# Minibinder substitutions against a spore coat protein U domain

The target was a spore coat protein U domain-containing protein from Gammaproteobacteria.

Target sequence: MAKTTSLLQGIAVALLGSLAASPQQATAAVIADHSGTICKNYNASDVSYIDYYSNGTVSKKSTSTLVVCPLARNTSGVNGAYVYVDLSHSGTLATTCTAYSYSYTGVLKASGSKTFTGSGFGELSISLVGAGKSDAWSNYSVICTIPGGSAARVLGVALLEQ

Starting binder sequence: QSLPTRLHETFRRMRFVQALIANGLNVGNYDGDFPKRILAELAAAGEVNEATKSISPSAVEKLQAKLRELEAEFAEVARQLQEERARQQQQ

Predicted complex (target, then binder):
Amino acid sequence: MAKTTSLLQGIAVALLGSLAASPQQATAAVIADHSGTICKNYNASDVSYIDYYSNGTVSKKSTSTLVVCPLARNTSGVNGAYVYVDLSHSGTLATTCTAYSYSYTGVLKASGSKTFTGSGFGELSISLVGAGKSDAWSNYSVICTIPGGSAARVLGVALLEQ
Amino acid sequence: QSLPTRLHETFRRMRFVQALIANGLNVGNYDGDFPKRILAELAAAGEVNEATKSISPSAVEKLQAKLRELEAEFAEVARQLQEERARQQQQ
């Protein structure tokens, strides 16, 4: 990029320079955490099966259910991110999640998938890291197949940008 | 180890340590060497109870200290990585 900045870049650079004065602000900038209550039914027909609690989202459907969760970004980085999904299982049926990075025009930049098995608390870490795996205006999402019968709760989703 | 890798590993370690503090052994399988090492160390020190899925108060104190160390490391790595990225974008 040339020495001269665009109007938008000039404004952003000045503000970011001020915010980057402390290590704590820098740390907050790369992490974005969201309650699992941000997740919703992937299929319209599943809307009545999704229960929302203060600490997450479950499906009371008799079978496994797809939920989709948006992840807002704190940066405009182009090196992708790790996507985290935090889960609570009351049984041992598996949760499988696929994370996505899309351009703002809807073109896929990256995807990856992980499965959690076992009971209790679990965390998936899905890598979407690499040059060009995001752009300044791209967005992230994750789609999980979770056990039904209220046996799995999506507690939260998080983004660790690179 | 590169800064991006170190950032990720430190973050994962922080999240696992906090999960143990909050849930005891009622945690699912974690992949990687660090969770296995921590659990093995706690077991060898007699600080776990598999029947109750609990860890000792002494283990909690050790994990809280470890968490503070990891938080400090993460903040420093994040700061260094953001400075490196800013230098790369100014060319």
């Amino acid at each position: 990029m040339a020495k001269t900045t665009s109007l938008l870049q000039g404004i952003a650079v000045a503000l970011l320079g001020s915010l980057a004065a402390s290590p704590q602000q820098a740390t907050a900038a790369v992490i974005a955490d969201h309650s699992g209550t941000i997740c919703k039914n992937y299929n319209a027909s599943d809307v009545s099966y999704i229960d929302y609690y203060s600490n997450g989202t479950v499906s009371k459907k008799s079978t496994s259910t797809l939920v989709v969760c948006p992840l807002a970004r704190n940066t405009s980085g182009v090196n992708g991110a790790y996507v985290y999904v935090d889960l609570s299982h009351s049984g041992t049926l598996a949760t499988t999640c696929t994370a996505y990075s899309y351009s703002y025009t809807g073109v896929l930049k990256a995807s990856g998938s992980k499965t959690f098995t076992g009971s209790g608390f679990g965390e998936l870490s899905i890598s979407l890291v690499g040059a060009g795996k995001s752009d300044a205006w791209s967005n992230y999402s994750v789609i999980c197949t979770i056990p039904g019968g209220s046996a799995a709760r999506v507690l939260g989703v998080a983004l660790l940008e690179q | 180890q590169s800064l991006p890798t170190r950032l990720h590993e430190t973050f994962r370690r922080m999240r696992f340590v906090q999960a143990l503090i909050a849930n005891g052994l009622n945690v699912g399988n974690y992949d990687g060497d660090f969770p296995k090492r921590i659990l093995a160390e706690l077991a060898a020190a007699g600080e776990v109870n598999e029947a109750t899925k609990s860890i000792s108060p002494s283990a909690v104190e050790k994990l809280q200290a470890k968490l503070r160390e990891l938080e400090a490391e993460f903040a420093e790595v994040a700061r260094q990585l953001q400075e490196e990225r800013a230098r790369q974008q100014q060319q």

All structures, and every gain, loss or tie reported here, were computed rather than measured.

## Trial 1: H8Y

Binder His8, in helix 1, lay against target Tyr82 and hydrogen-bonded to target Tyr84. Applied to the starting design, the first template, H8Y was predicted to disfavor binding. Tyrosine kept the Tyr82 contact but not the hydrogen bond, and binder Arg12 came away from Tyr84. The larger ring probably fitted this site less well.

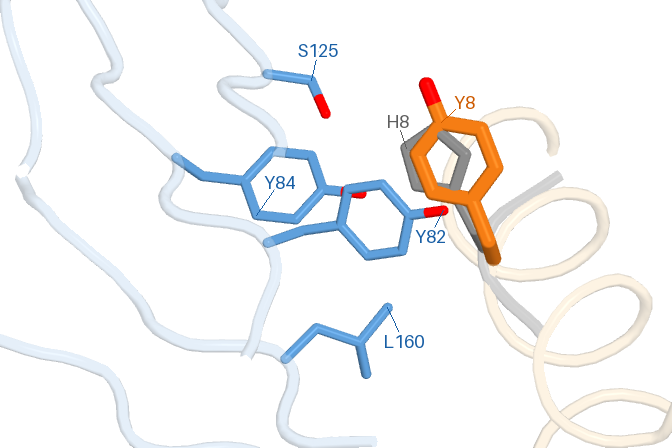
H8Y beside target Tyr82 and Tyr84, with the old side chain gray, the new one orange and target residues blue. Here and below, any dashes link polar atoms that lie close in one sampled model; the discussion ignores those that don't recur across predictions.

## Trial 2: H8Q

H8Q put glutamine in place of the same histidine, next to target Tyr82 and Tyr84. The variant's predicted affinity roughly matched that of the template, which was retained. Gln8 preserved both contacts and added a hydrogen bond to target Ser125. Its amide apparently stood in for histidine without offering a net advantage.

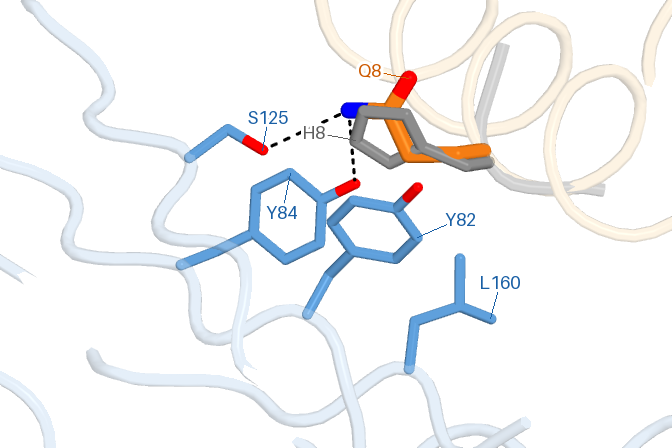
H8Q with target Tyr82, Tyr84 and Ser125.

## Trial 3: G28T

Binder Gly28, in the loop after helix 1, made a backbone-to-backbone hydrogen bond with target Phe121. The computed outcome of G28T for target engagement was an improvement, and the variant became the template.

Thr28 kept that bond, added another to the backbone of target Thr117, and settled against target Phe116, Gly118 and Ser119. Elsewhere, binder Arg12 gained a salt bridge to target Glu123, and binder Asn23 met Phe121. Threonine's methyl and hydroxyl groups likely used surface that glycine could not reach, and its branching may have steadied the loop.

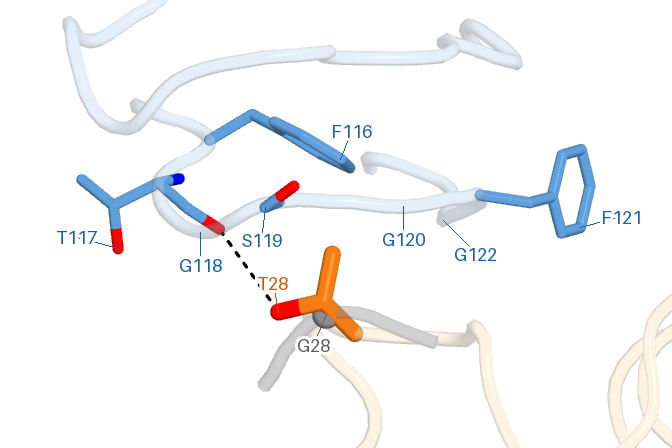
G28T along the target segment from Phe116 to Gly122.

## Trial 4: F16H

Binder Phe16, in helix 1, had no lasting contact with the target. Applied to the template, F16H was predicted to disfavor binding strongly. His16 made no stable contact either, but binder Arg12 lost its salt bridge and binder Asn23 left target Phe121. The phenylalanine may have supported the binder's own fold in a way a smaller, more polar ring could not.

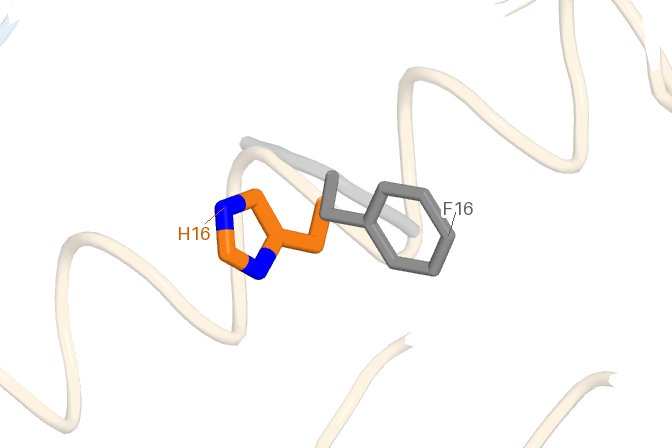
F16H, with no target residue near enough to be drawn.

## Trial 5: Y30V

Y30V replaced a binder loop tyrosine that rested on target Phe121, Gly122 and Glu123. Predicted affinity decreased sharply relative to the template. Val30 held none of those contacts, and binder Arg12 again lost its salt bridge. Valine was probably too short to cover the same surface.

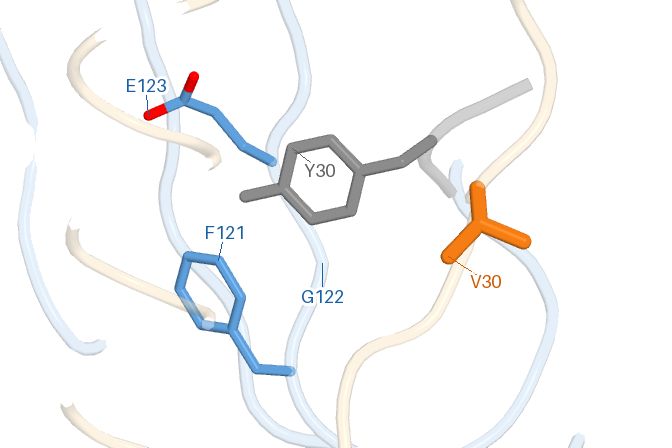
Y30V with target Phe121, Gly122 and Glu123.

## Trial 6: F11Y

Binder Phe11, in helix 1, sat among target Ile31, Tyr84 and Leu160. The modelled outcome of F11Y for target engagement was a loss. Tyr11 touched the same residues, so the contacts did not explain the result. One possibility was the cost of burying a hydroxyl in a largely hydrophobic patch.

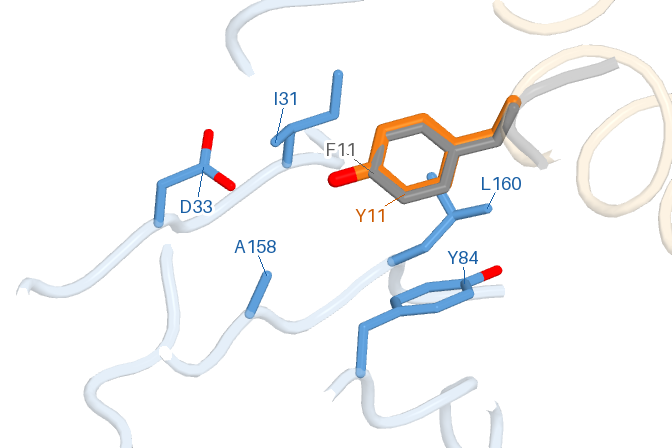
F11Y among target Ile31, Tyr84 and Leu160.

## Trial 7: N29F

Binder loop residue Asn29 touched target Phe116 and hydrogen-bonded to the backbone of target Glu123. Applied to the template, N29F disfavored binding in the prediction. Phe29 leaned on target Phe121 and Glu123 without that bond, while binder Tyr30 lost Phe121 and binder Thr28 lost its bond to target Thr117. The bulky ring seemed to gain contacts at its neighbors' expense.

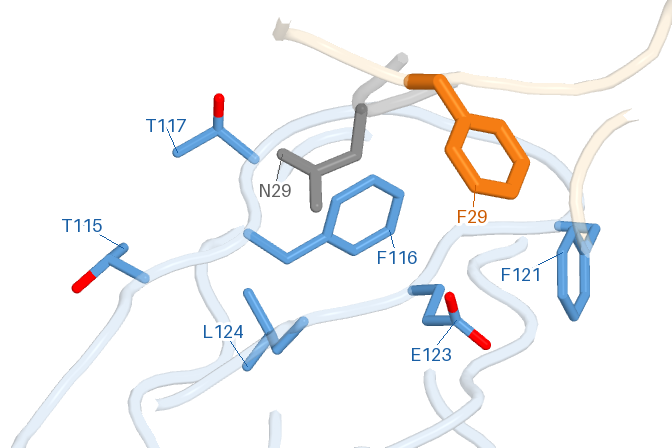
N29F near target Phe116, Phe121 and Glu123.

## Trial 8: H8Q/V27H/F74M

Binder His8 contacted target Tyr82 and Tyr84, binder Val27 in the loop grazed target Ser119 and Phe121, and binder Phe74 in helix 3 lay on target Ile31 and Leu160. With H8Q/V27H/F74M on the binder, predicted affinity fell far below the template's.

The complex could not be modelled reliably, leaving no contacts to interpret. H8Q alone had been neutral on an earlier template, which cast suspicion on the other substitutions without separating them.

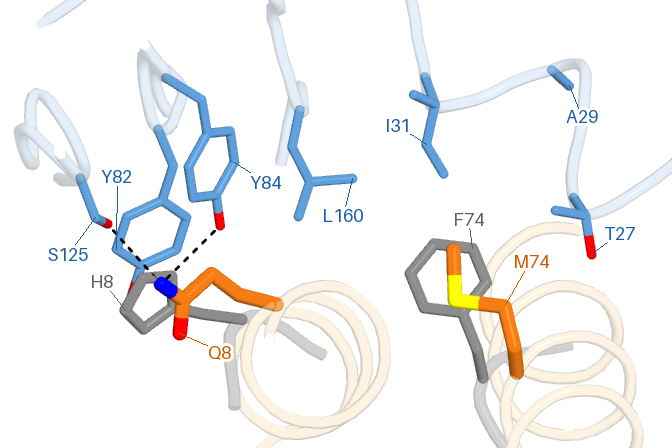
H8Q/F74M with target Ile31, Tyr82, Tyr84 and Leu160.

## Trial 9: Q82R

Binder Gln82, in helix 3, only brushed target Ala26 and Val30. Applied to the template, Q82R was predicted to be about binding-neutral and was not kept. Arg82 made firmer contact with Ala26, but an alanine offers no partner for a charge, which may have limited any benefit.

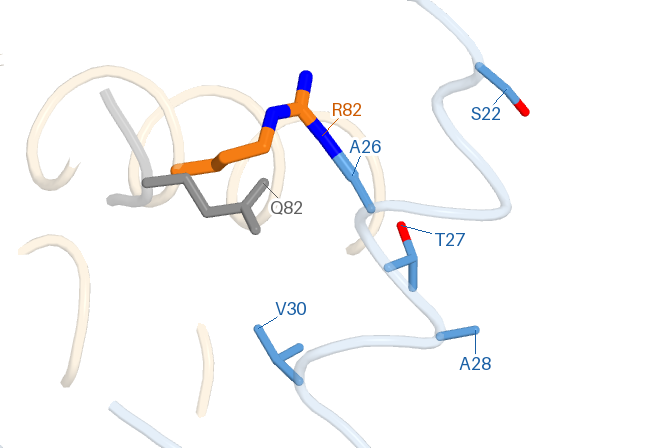
Q82R beside target Ala26 and Val30.

## Trial 10: R85W

R85W replaced an arginine near the end of binder helix 3 that touched target Asn79. The variant's computed affinity decreased greatly relative to the template. Trp85 instead met target Val30 and Gln162, while the binder's loop lost its bond to target Thr117 and its contact with target Gly122. Accommodating the indole may have shifted the binder as a whole.

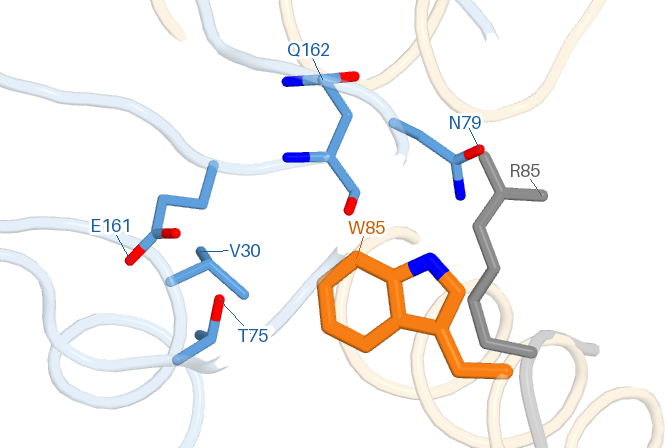
R85W near target Val30, Asn79 and Gln162, with the old binder laid onto the new pose.

## Trial 11: H8Q/I21L/N23Y

In binder helix 1, His8 contacted target Tyr82 and Tyr84, Ile21 had no lasting target contact, and Asn23 touched target Phe121. The predicted outcome of H8Q/I21L/N23Y for engagement was an improvement, and all three substitutions entered the template.

Gln8 kept Tyr82 but lacked the Tyr84 hydrogen bond in this model, Leu21 stayed off the interface, and Tyr23 lay against Phe121. Binder Ala78 and Arg79 also reached target Ala26 and Pro23, respectively. Aromatic packing by Tyr23 and leucine's preference for helices were plausible contributors, but neither was tested alone.

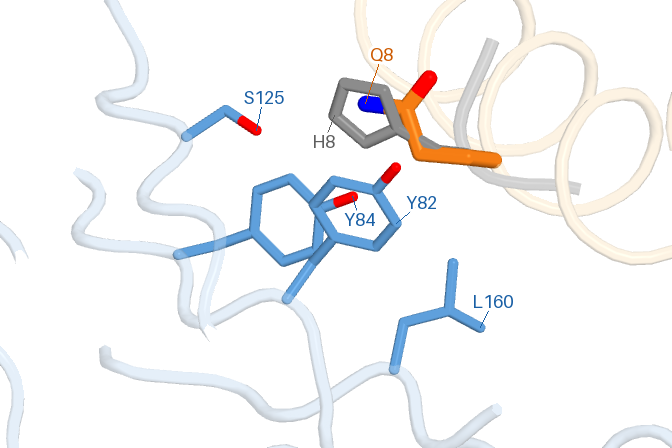
H8Q near target Tyr82, Tyr84, Ser125 and Leu160.

## Trial 12: Y30V

Binder Tyr30 still covered target Phe121, Gly122 and Glu123. Applied to the updated template, Y30V was predicted to disfavor binding heavily. Valine again had no persistent target contact, and binder Asn29 lost a hydrogen bond to the backbone of target Thr117. The repeat suggested that the loop relied on the larger side chain in both backgrounds.

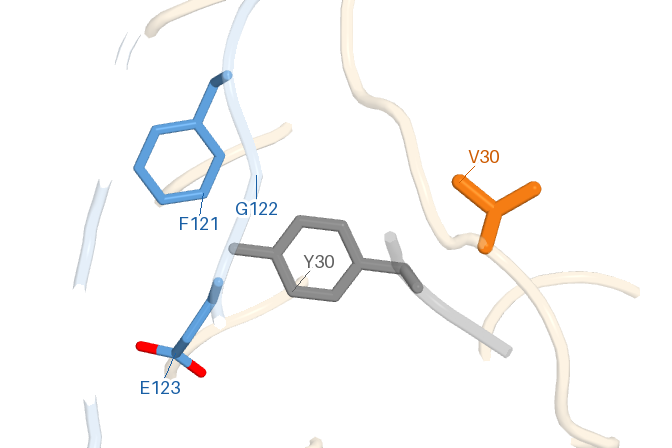
Y30V facing target Phe121, Gly122 and Glu123.

## Trial 13: P35R

P35R replaced a proline in binder helix 2 that made no stable target contact. Predicted affinity decreased relative to the template. Arg35 also stayed off the target, yet the binder's loop contacts changed: Asn29 lost its bond to target Thr117, and Tyr30 left target Gly122 while gaining a bond to target Glu123. The rigid proline may have helped position that loop.

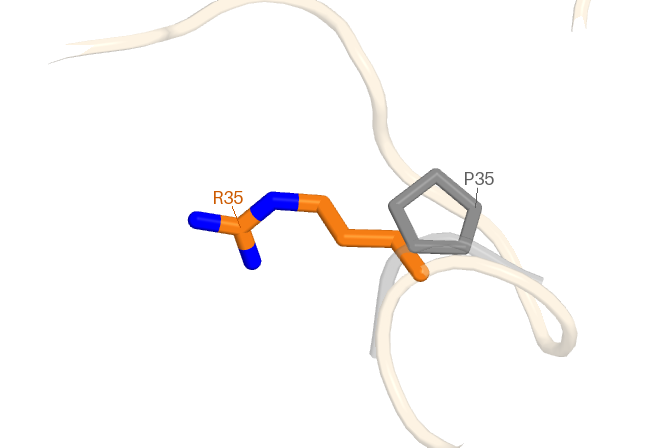
P35R, with no target residue close enough to show.

## Trial 14: R12W

Binder Arg12, in helix 1, lay across target Tyr84 and Ser125 and formed a salt bridge with target Glu123. The computed outcome of R12W for engagement was a loss. Trp12 only skimmed Glu123. A rigid, neutral ring presumably could replace neither arginine's charge nor its flexible reach.

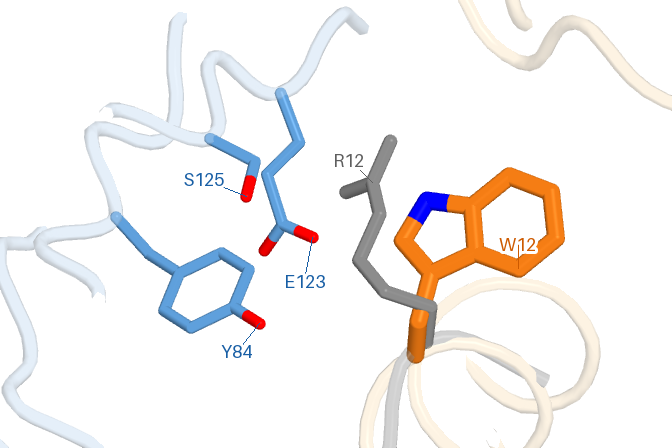
R12W with target Tyr84, Glu123 and Ser125.

## Trial 15: R12F

R12F put a smaller aromatic where binder Arg12 met target Tyr84, Glu123 and Ser125. Applied to the template, it was predicted to disfavor binding. Phe12 had no lasting target contact, and the binder's loop contacts shifted too. With both rings falling short, the site appeared to prefer a long, polar side chain.

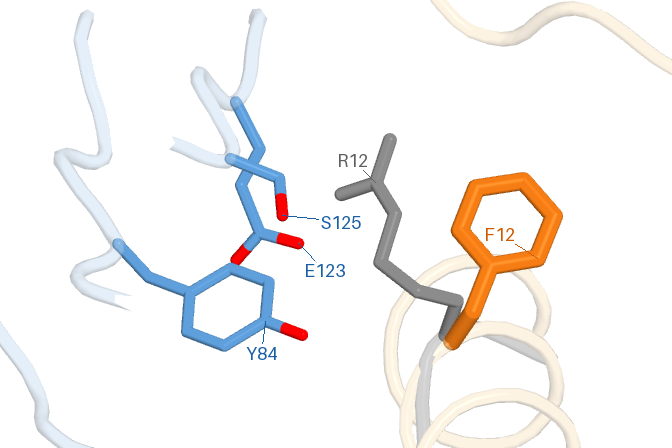
R12F with target Tyr84, Glu123 and Ser125.

## Trial 16: R15K/A75E/Q82R

Binder Arg15, in helix 1, formed salt bridges with target Asp33, Asp86 and Glu123. In binder helix 3, Ala75 touched target Pro23, and Gln82 grazed target Ala21 and Ala26. With R15K/A75E/Q82R on the binder, predicted affinity dropped steeply relative to the template.

No dependable binding arrangement emerged. Lysine may have been unable to span the acidic cluster as arginine's broad guanidinium group did, or glutamate may have crowded Pro23. Only Q82R had been tried alone, with little effect on an earlier template, so the cause remained unresolved.

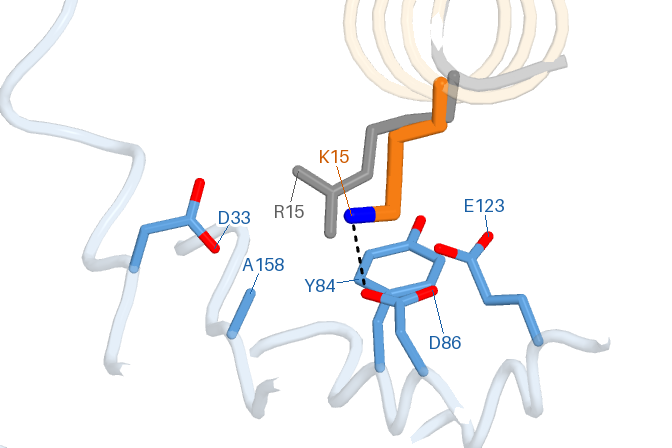
R15K among target Asp33, Asp86 and Glu123.

## Trial 17: N29P

In this template, binder Asn29 touched target Phe116 and hydrogen-bonded to the backbone of target Thr117. The predicted outcome of N29P for engagement was an improvement, and the substitution was kept.

Pro29 itself made no stable target contact, and binder Tyr30 left target Gly122 and Glu123. However, binder Val27 and Thr28 gained contacts with target Phe121 and Gly118, respectively, and binder Arg12 bonded to the Glu123 backbone. Unlike phenylalanine at this position, proline restricts the backbone and may have held the loop in a shape suited to the target.

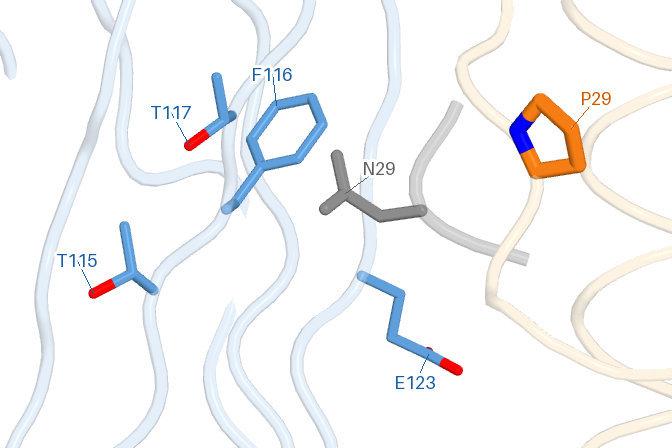
N29P near target Phe116, Thr117 and Glu123.

## The final design

The best design carried H8Q/I21L/N23Y/G28T/N29P. It was predicted to bind far better than the starting design, and its interface was modelled with confidence.

Final binder sequence: QSLPTRLQETFRRMRFVQALLAYGLNVTPYDGDFPKRILAELAAAGEVNEATKSISPSAVEKLQAKLRELEAEFAEVARQLQEERARQQQQ

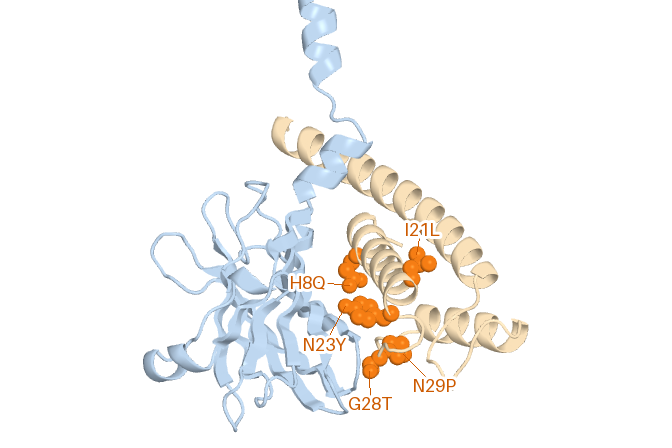
The final complex, with the target pale blue, the binder pale orange and the side chains changed from the start as orange spheres.

## What the target wants from a binder

In binder helix 1, the predictions favored Phe11 over tyrosine on the patch formed by target Ile31, Tyr84 and Leu160, and Arg12 over aromatics near target Glu123. Binder position 8 accepted histidine or glutamine, both able to hydrogen-bond to Tyr84, more readily than tyrosine. The best design also retained Arg15 at the target's acidic cluster and Phe74 on target Ile31 and Leu160, although neither was changed alone.

Target Phe121 anchored the binder's loop through backbone hydrogen bonds with Asn26 and Thr28, while binder Ala19, Tyr23 and Val27 packed around it. In that loop the predictions favored threonine at 28 and proline at 29. They strongly preferred tyrosine to valine at 30, though that comparison preceded N29P, after which Tyr30 was no longer a steady contact.

The predictions argued against large aromatics at binder positions 29 and 85, even where these made new contacts. They also favored keeping binder Phe16 and Pro35, which may have supported the interface without touching the target.